User: The target is a DUF3783 domain-containing protein from Lachnospiraceae.

Target sequence: MGQTVLCFRLSKEKEQAVEIVCRKLGIRQRKVTGGEYNQKLGYLAGIAGFNKEPGASVKGALSGEMLVFSGIDSDGVDAFLAAYKQTGAAPIGLKAVLTPHNVFWSVEQLYQELMKEHVMFQKGF

Starting nanobody, numbered sequentially: QVQLVESGGGLVQPGRSLRLSCAASGYTFWGYNAAWYRQAPGKQRELVASITIFRDTIYADSVKGRFTISRDNGKNTVYLQMNSLKPEDTAVYYCNVRQGEYWGQGTQVTVSS

This is the structural model for those sequences.
């Protein structure tokens, strides 16, 4: 299946770094717009069987940046992150891999889950 | 059906090491965060270590520097290397997958002279 990286609310510098790495590694980049945050991740990743949801997301549905890997295994993600680091861009804190469970989630649902986990890891439990 | 199976527990003397394994069947660890918990008799279950899919790790203060959590996504397995074991590490150790909230049945670790 195709390898895709979905980008959400990245700064210009980070988005350019992702573009460079995706081009180098032959990975498709999708820059997801704010109107699409109600869509299922499977739809945005281009996975067969997912239809576009009607309507559009409201402004401000995500308060921060996020990066989602689709169709990329552990070695591929490691290679991506190493190459990203070499660009010198600041790390992207909220990251996920598309799974059989979260493929059915909206962008907004995934973002809220990642925020919960991020807070937990910052506190050290 | 998802099944998590812990192994590697046993009876060891203080100061020795054990390596726990958690293997998943019908399920893949790739894309999911994982953790080890433990529960001693009469105590509440407590977090021991956690690892993200990006290999960021967190440890309970009581095990920092002695225990190491790791993952091998190719073998669909999560590990806990336990060095310098102490009697207070005696517990049943449980593997956990965060999303989906799956738990193994546990493996006993006993540290005794």
């Amino acid at each position: 299946m195709g390898q895709t990286v979905l980008c959400f609310r990245l700064s210009k510098e980070k988005e350019q770094a992702v573009e460079i790495v995706c081009r180098k590694l032959g990975i498709r980049q999708r820059k997801v717009t704010g109107g699409e945050y109600n869509q299922k991740l499977g739809y945005l990743a281009g996975i067969a069987g997912f239809n576009k949801e009607p309507g559009a997301s409201v402004k401000g549905a995500l308060s921060g940046e996020m990066l989602v890997f689709s169709g990329i295994d552990s070695d591929g993600v490691d290679a991506f992150l190493a190459a990203y680091k070499q660009t010198g861009a600041a790390p992207i804190g909220l990251k996920a891999v598309l799974t059989p469970h979260n493929v059915f989630w909206s962008v907004e649902q995934l973002y809220q889950e990642l925020m919960k986990e991020h807070v937990m890891f910052q506190k050290g439990f | 059906q998802v099944q998590l199976v812990e192994s590697g527990g046993g009876l060891v003397q203080p100061g020795r090491s054990l390596r726990l394994s958690c293997a998943a069947s019908g399920y893949t660890f790739w894309g999911y965060n994982a953790a080890w918990y433990r529960q001693a008799p009469g105590k509440q279950r407590e977090l021991v270590a956690s690892i993200t899919i990006f290999r960021d790790t967190i440890y309970a203060d009581s095990v920092k520097g002695r225990f190491t959590i790791s993952r091998d996504n190719g073998k669909n397995t999560v590990y806990l290397q336990m060095n310098s074991l102490k009697p207070e590490d005696t517990a049943v150790y449980y593997c956990n997958v965060r999303q989906g909230e799956y738990w193994g049945q546990g493996t006993q670790v006993t540290v005794s002279s």

Expert: All structures and outcomes here are computational predictions, not assay results.

User: What happens on changing the binder's CDR3 glutamine 99 to glycine and glutamate 101 to aspartate?

Expert: The pair is predicted to be tolerated, without gain, so the starting design remains the parent. Gln99 only grazes target Asn102, Trp105 and Glu113, and neither new residue makes a lasting contact.

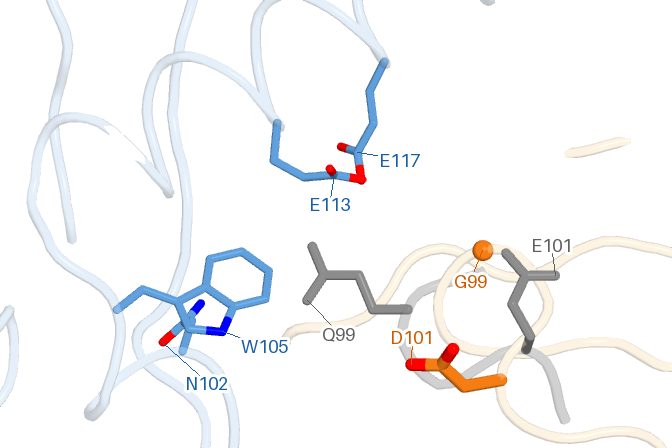
Glutamine 99 to glycine and glutamate 101 to aspartate near target Trp105 and Glu113, with old side chains gray, new ones orange and target residues blue. Here and below, any dashes link polar atoms that lie close in one sampled model; the description keeps to bonds found in a majority of the models.

User: What about tyrosine 32 to asparagine in CDR1, with phenylalanine 54 to isoleucine in CDR2?

Expert: This design scores below the parent. Tyr32 rests against target Thr99 and hydrogen-bonds to His101, whereas asparagine merely brushes Thr99. Phe54 nestles among target Phe69, Val77, Leu81, Lys95 and Ala96, but isoleucine keeps only Leu81. Either loss could be responsible.

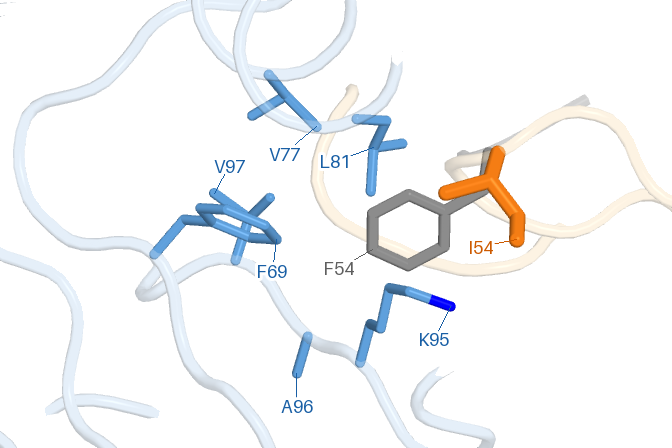
Phenylalanine 54 to isoleucine near target Phe69, Val77 and Leu81.

User: And phenylalanine 54 to methionine, with arginine 55 to tryptophan?

Expert: The calculation strongly disfavors this pair and finds no reliable binding arrangement. It removes both the ring at 54 and the charge that pairs with target Asp78, so the blame cannot be divided.

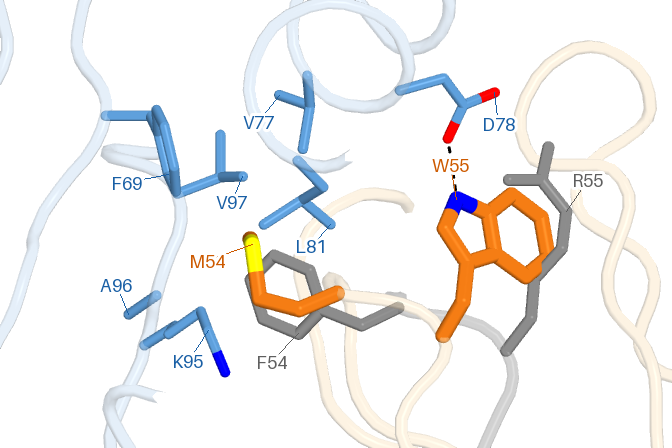
Phenylalanine 54 to methionine and arginine 55 to tryptophan near target Asp78 and Leu81.

User: How does phenylalanine 54 to tryptophan fare alone?

Expert: It scores level with the parent and is not kept. Tryptophan preserves the packing and adds a hydrogen bond to the backbone of target Lys95. The pocket apparently accommodates a larger ring without rewarding it.

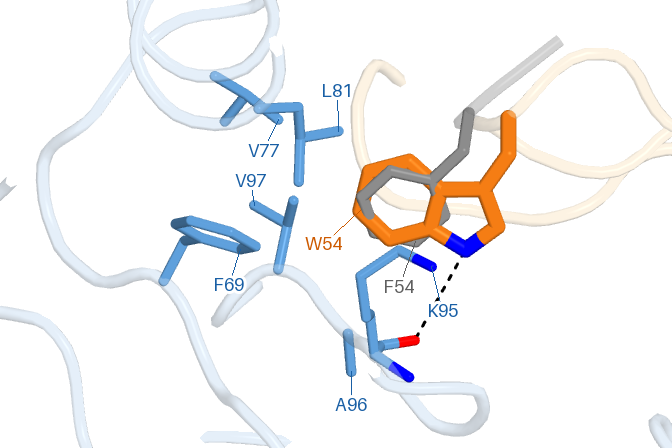
Phenylalanine 54 to tryptophan near target Phe69, Lys95 and Ala96.

User: What does arginine 55 to lysine do?

Expert: The replacement is predicted to be neutral, leaving the parent in place. Lysine stays positive but loses the salt bridge to target Asp78, suggesting that this bridge contributes little.

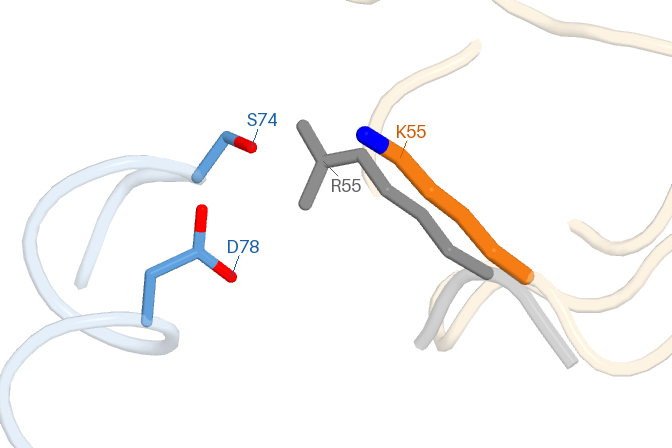
Arginine 55 to lysine near target Ser74 and Asp78.

User: And phenylalanine 54 to arginine?

Expert: This is predicted to be highly damaging, and the binder's placement becomes uncertain. A charged group probably suits the largely nonpolar pocket around target Phe69, Val77 and Leu81 poorly.

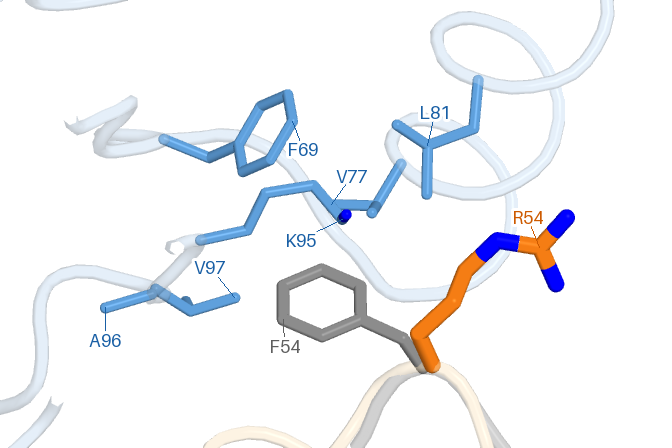
Phenylalanine 54 to arginine near target Phe69, Val77 and Leu81.

User: Suppose phenylalanine 54 to tryptophan comes with isoleucine 58 to valine?

Expert: Predicted binding is about unchanged, and the parent stays. Tryptophan fills the same pocket and also meets target Val97. At 58, the shorter valine retains target Phe121 and Gly124 but no longer reaches Phe125.

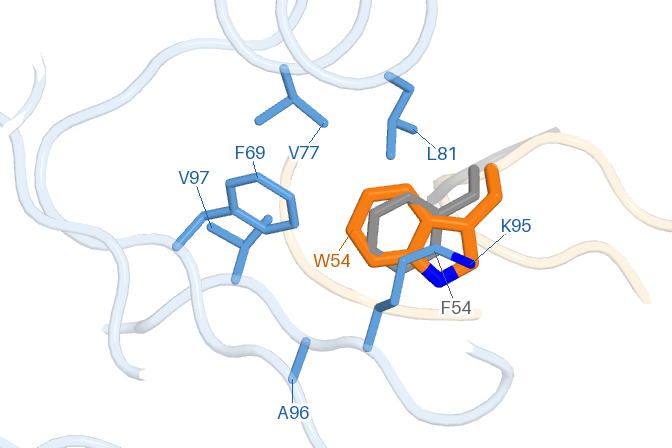
Phenylalanine 54 to tryptophan near target Phe69, Leu81 and Val97.

User: What about asparagine 33 to phenylalanine, with phenylalanine 54 to tyrosine?

Expert: The design scores far below the parent, with no dependable model of the complex. Phenylalanine cannot reproduce the hydrogen bond from Asn33 to target Glu117, and tyrosine brings a hydroxyl to a greasy pocket. Either might be the problem.

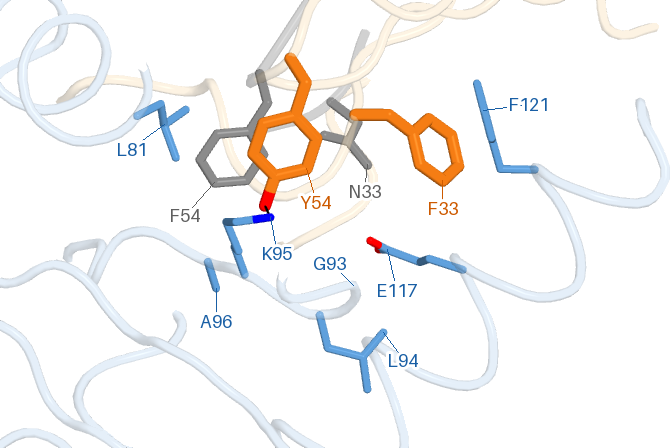
Asparagine 33 to phenylalanine and phenylalanine 54 to tyrosine near target Leu81, Lys95 and Glu117.

User: How about isoleucine 58 to leucine?

Expert: Leucine is predicted to be tolerated but is not adopted. It trades target Phe125 for Met120 while keeping Phe121 and Gly124, so this patch seems to accept differently shaped aliphatic side chains.

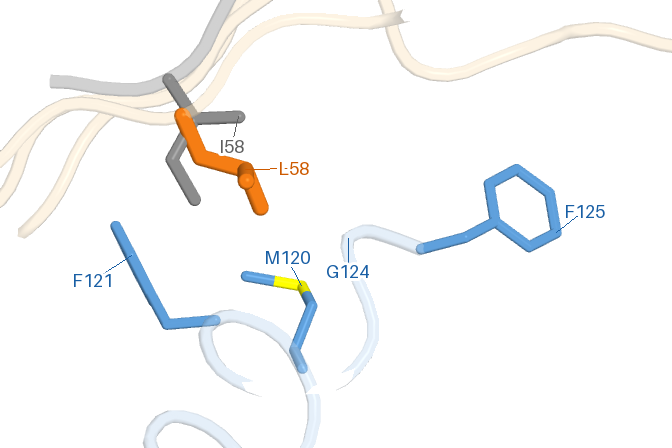
Isoleucine 58 to leucine near target Met120, Phe121 and Phe125.

User: What follows from serine 50 to glycine and threonine 52 to serine in CDR2?

Expert: The calculation favors this design, which becomes the parent. Position 50 gives up its packing against target Phe125 and only skims Phe121, while Ser52 meets Phe121 as threonine did. These contacts do not explain the gain.

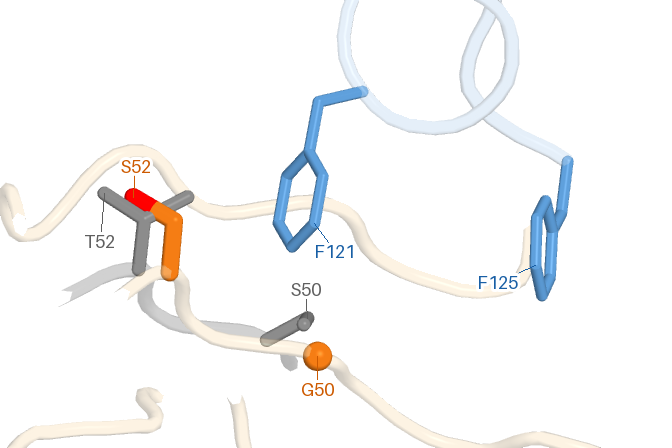
Serine 50 to glycine and threonine 52 to serine near target Phe121 and Phe125.

User: On that parent, what about phenylalanine 54 to proline and glutamine 99 to tyrosine?

Expert: Together they are predicted to weaken binding sharply, leaving no trustworthy fit. Gln99 touches the target only lightly, whereas proline removes a well-packed ring and constrains the backbone. Proline is the likelier cause, though it is not isolated.

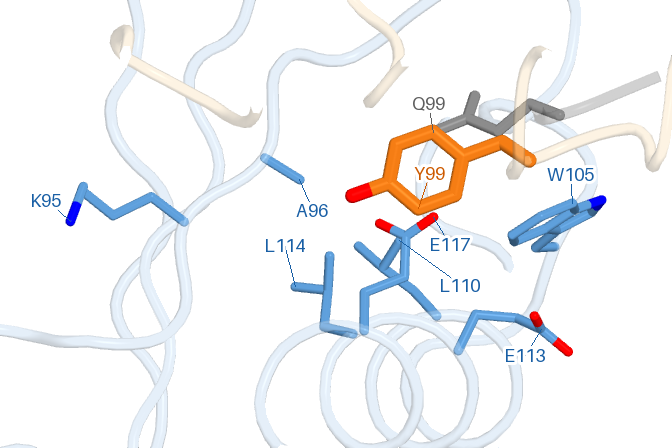
Glutamine 99 to tyrosine near target Trp105, Glu113 and Glu117.

User: And arginine 98 to phenylalanine in CDR3?

Expert: This design is predicted to bind more tightly and takes over as parent. Arginine's salt bridges to target Glu113 and Glu117 give way to packing against Glu117, Met120 and Phe121. Covering that nonpolar helix surface may be worth more than pairing charges. Elsewhere, binder Ala60 gains target Phe125, while binder Trp30 loses its hydrogen bond to the backbone of target Ile72.

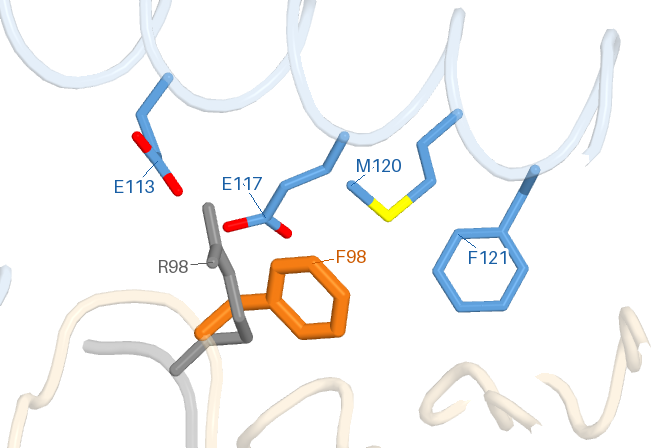
Arginine 98 to phenylalanine near target Glu117, Met120 and Phe121.

User: What does serine 52 to glycine do?

Expert: The calculation disfavors it, so serine stays. Serine lies against target Phe121, which glycine hardly reaches. A small side chain here probably supplies useful packing.

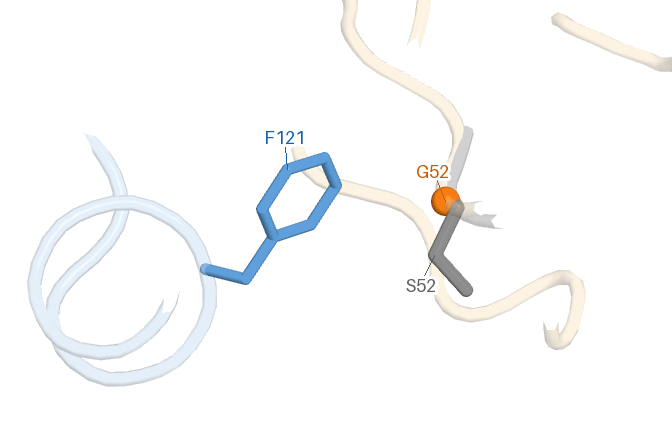
Serine 52 to glycine beside target Phe121.

User: And glutamate 101 to aspartate alone?

Expert: It scores about the same as the parent and is set aside. Glutamate has no persistent contact, and aspartate just brushes target His101, so little seems to be at stake.

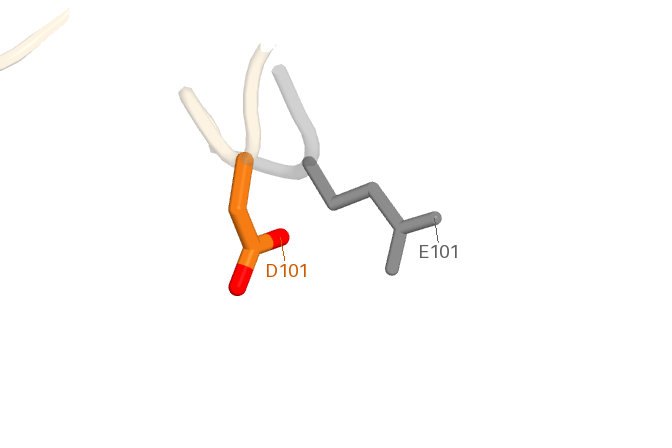
Glutamate 101 to aspartate, with no target residue close enough to be drawn.

User: How does isoleucine 53 to lysine fare in CDR2?

Expert: Lysine is predicted to strengthen binding and is carried forward. It keeps isoleucine's contact with target Val97 and adds a salt bridge to Glu117, plausibly because it combines a nonpolar stem with a charged tip. Binder Trp30 also regains its hydrogen bond to target Ile72, although binder Phe98 loses contact with Glu117.

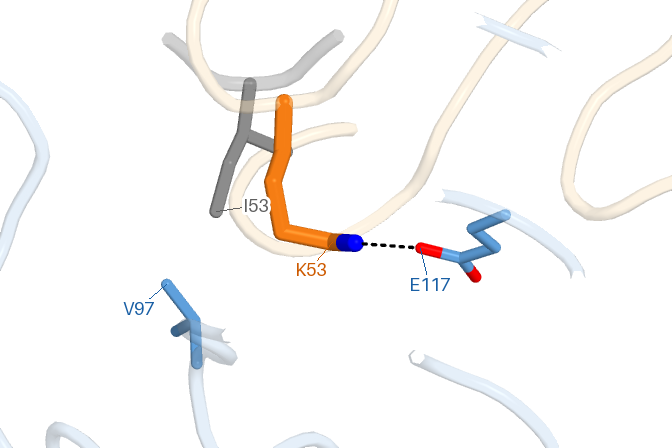
Isoleucine 53 to lysine near target Val97 and Glu117.

User: What about glycine 50 to glutamate, with threonine 57 to serine?

Expert: The pair scores above the parent and is kept. Glu50 packs against target Phe121, which glycine scarcely touched, while position 57 only grazes that ring before and after. Binder Gln99 and Glu101 also engage target His101. The added packing may help, but neither replacement is isolated.

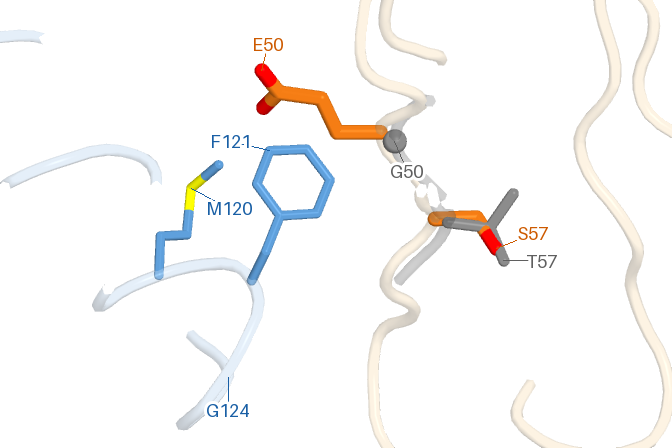
Glycine 50 to glutamate and threonine 57 to serine near target Met120, Phe121 and Gly124.

User: Which design is best overall?

Expert: This last one, which scores far above the start and has a confidently predicted interface. Its replacements are Glu50, Ser52, Lys53, Ser57 and Phe98.

Final sequence: QVQLVESGGGLVQPGRSLRLSCAASGYTFWGYNAAWYRQAPGKQRELVAEISKFRDSIYADSVKGRFTISRDNGKNTVYLQMNSLKPEDTAVYYCNVFQGEYWGQGTQVTVSS

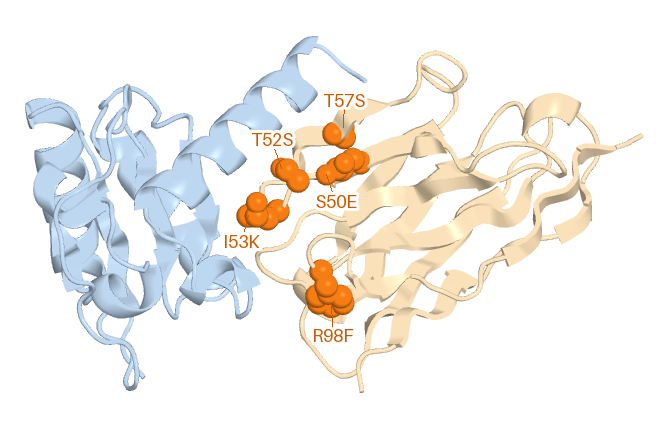
The final complex, with the target pale blue, the binder pale orange and side chains that differ from the start as orange spheres.

User: What does this target want from a binder?

Expert: The predictions favor phenylalanine or tryptophan at binder position 54, in the pocket around target Phe69, Val77 and Ala96. They also favor covering target Phe121 and its neighbors, with a small side chain at 52, an aliphatic one at 58 and phenylalanine rather than arginine at 98. Glu50 joins that patch, though its benefit is shown only alongside Ser57. At 53, lysine is favored, reaching both target Val97 and Glu117.

Binder Trp30, Tyr32 and Asn33 hydrogen-bond to target Ile72, His101 and Glu117 respectively, and seem worth preserving, although none is replaced alone. Positions 55 and 101 tolerate conservative replacements. The calculations argue against arginine at 54 and glycine at 52, and, less certainly because other replacements accompany them, against isoleucine, methionine, proline or tyrosine at 54.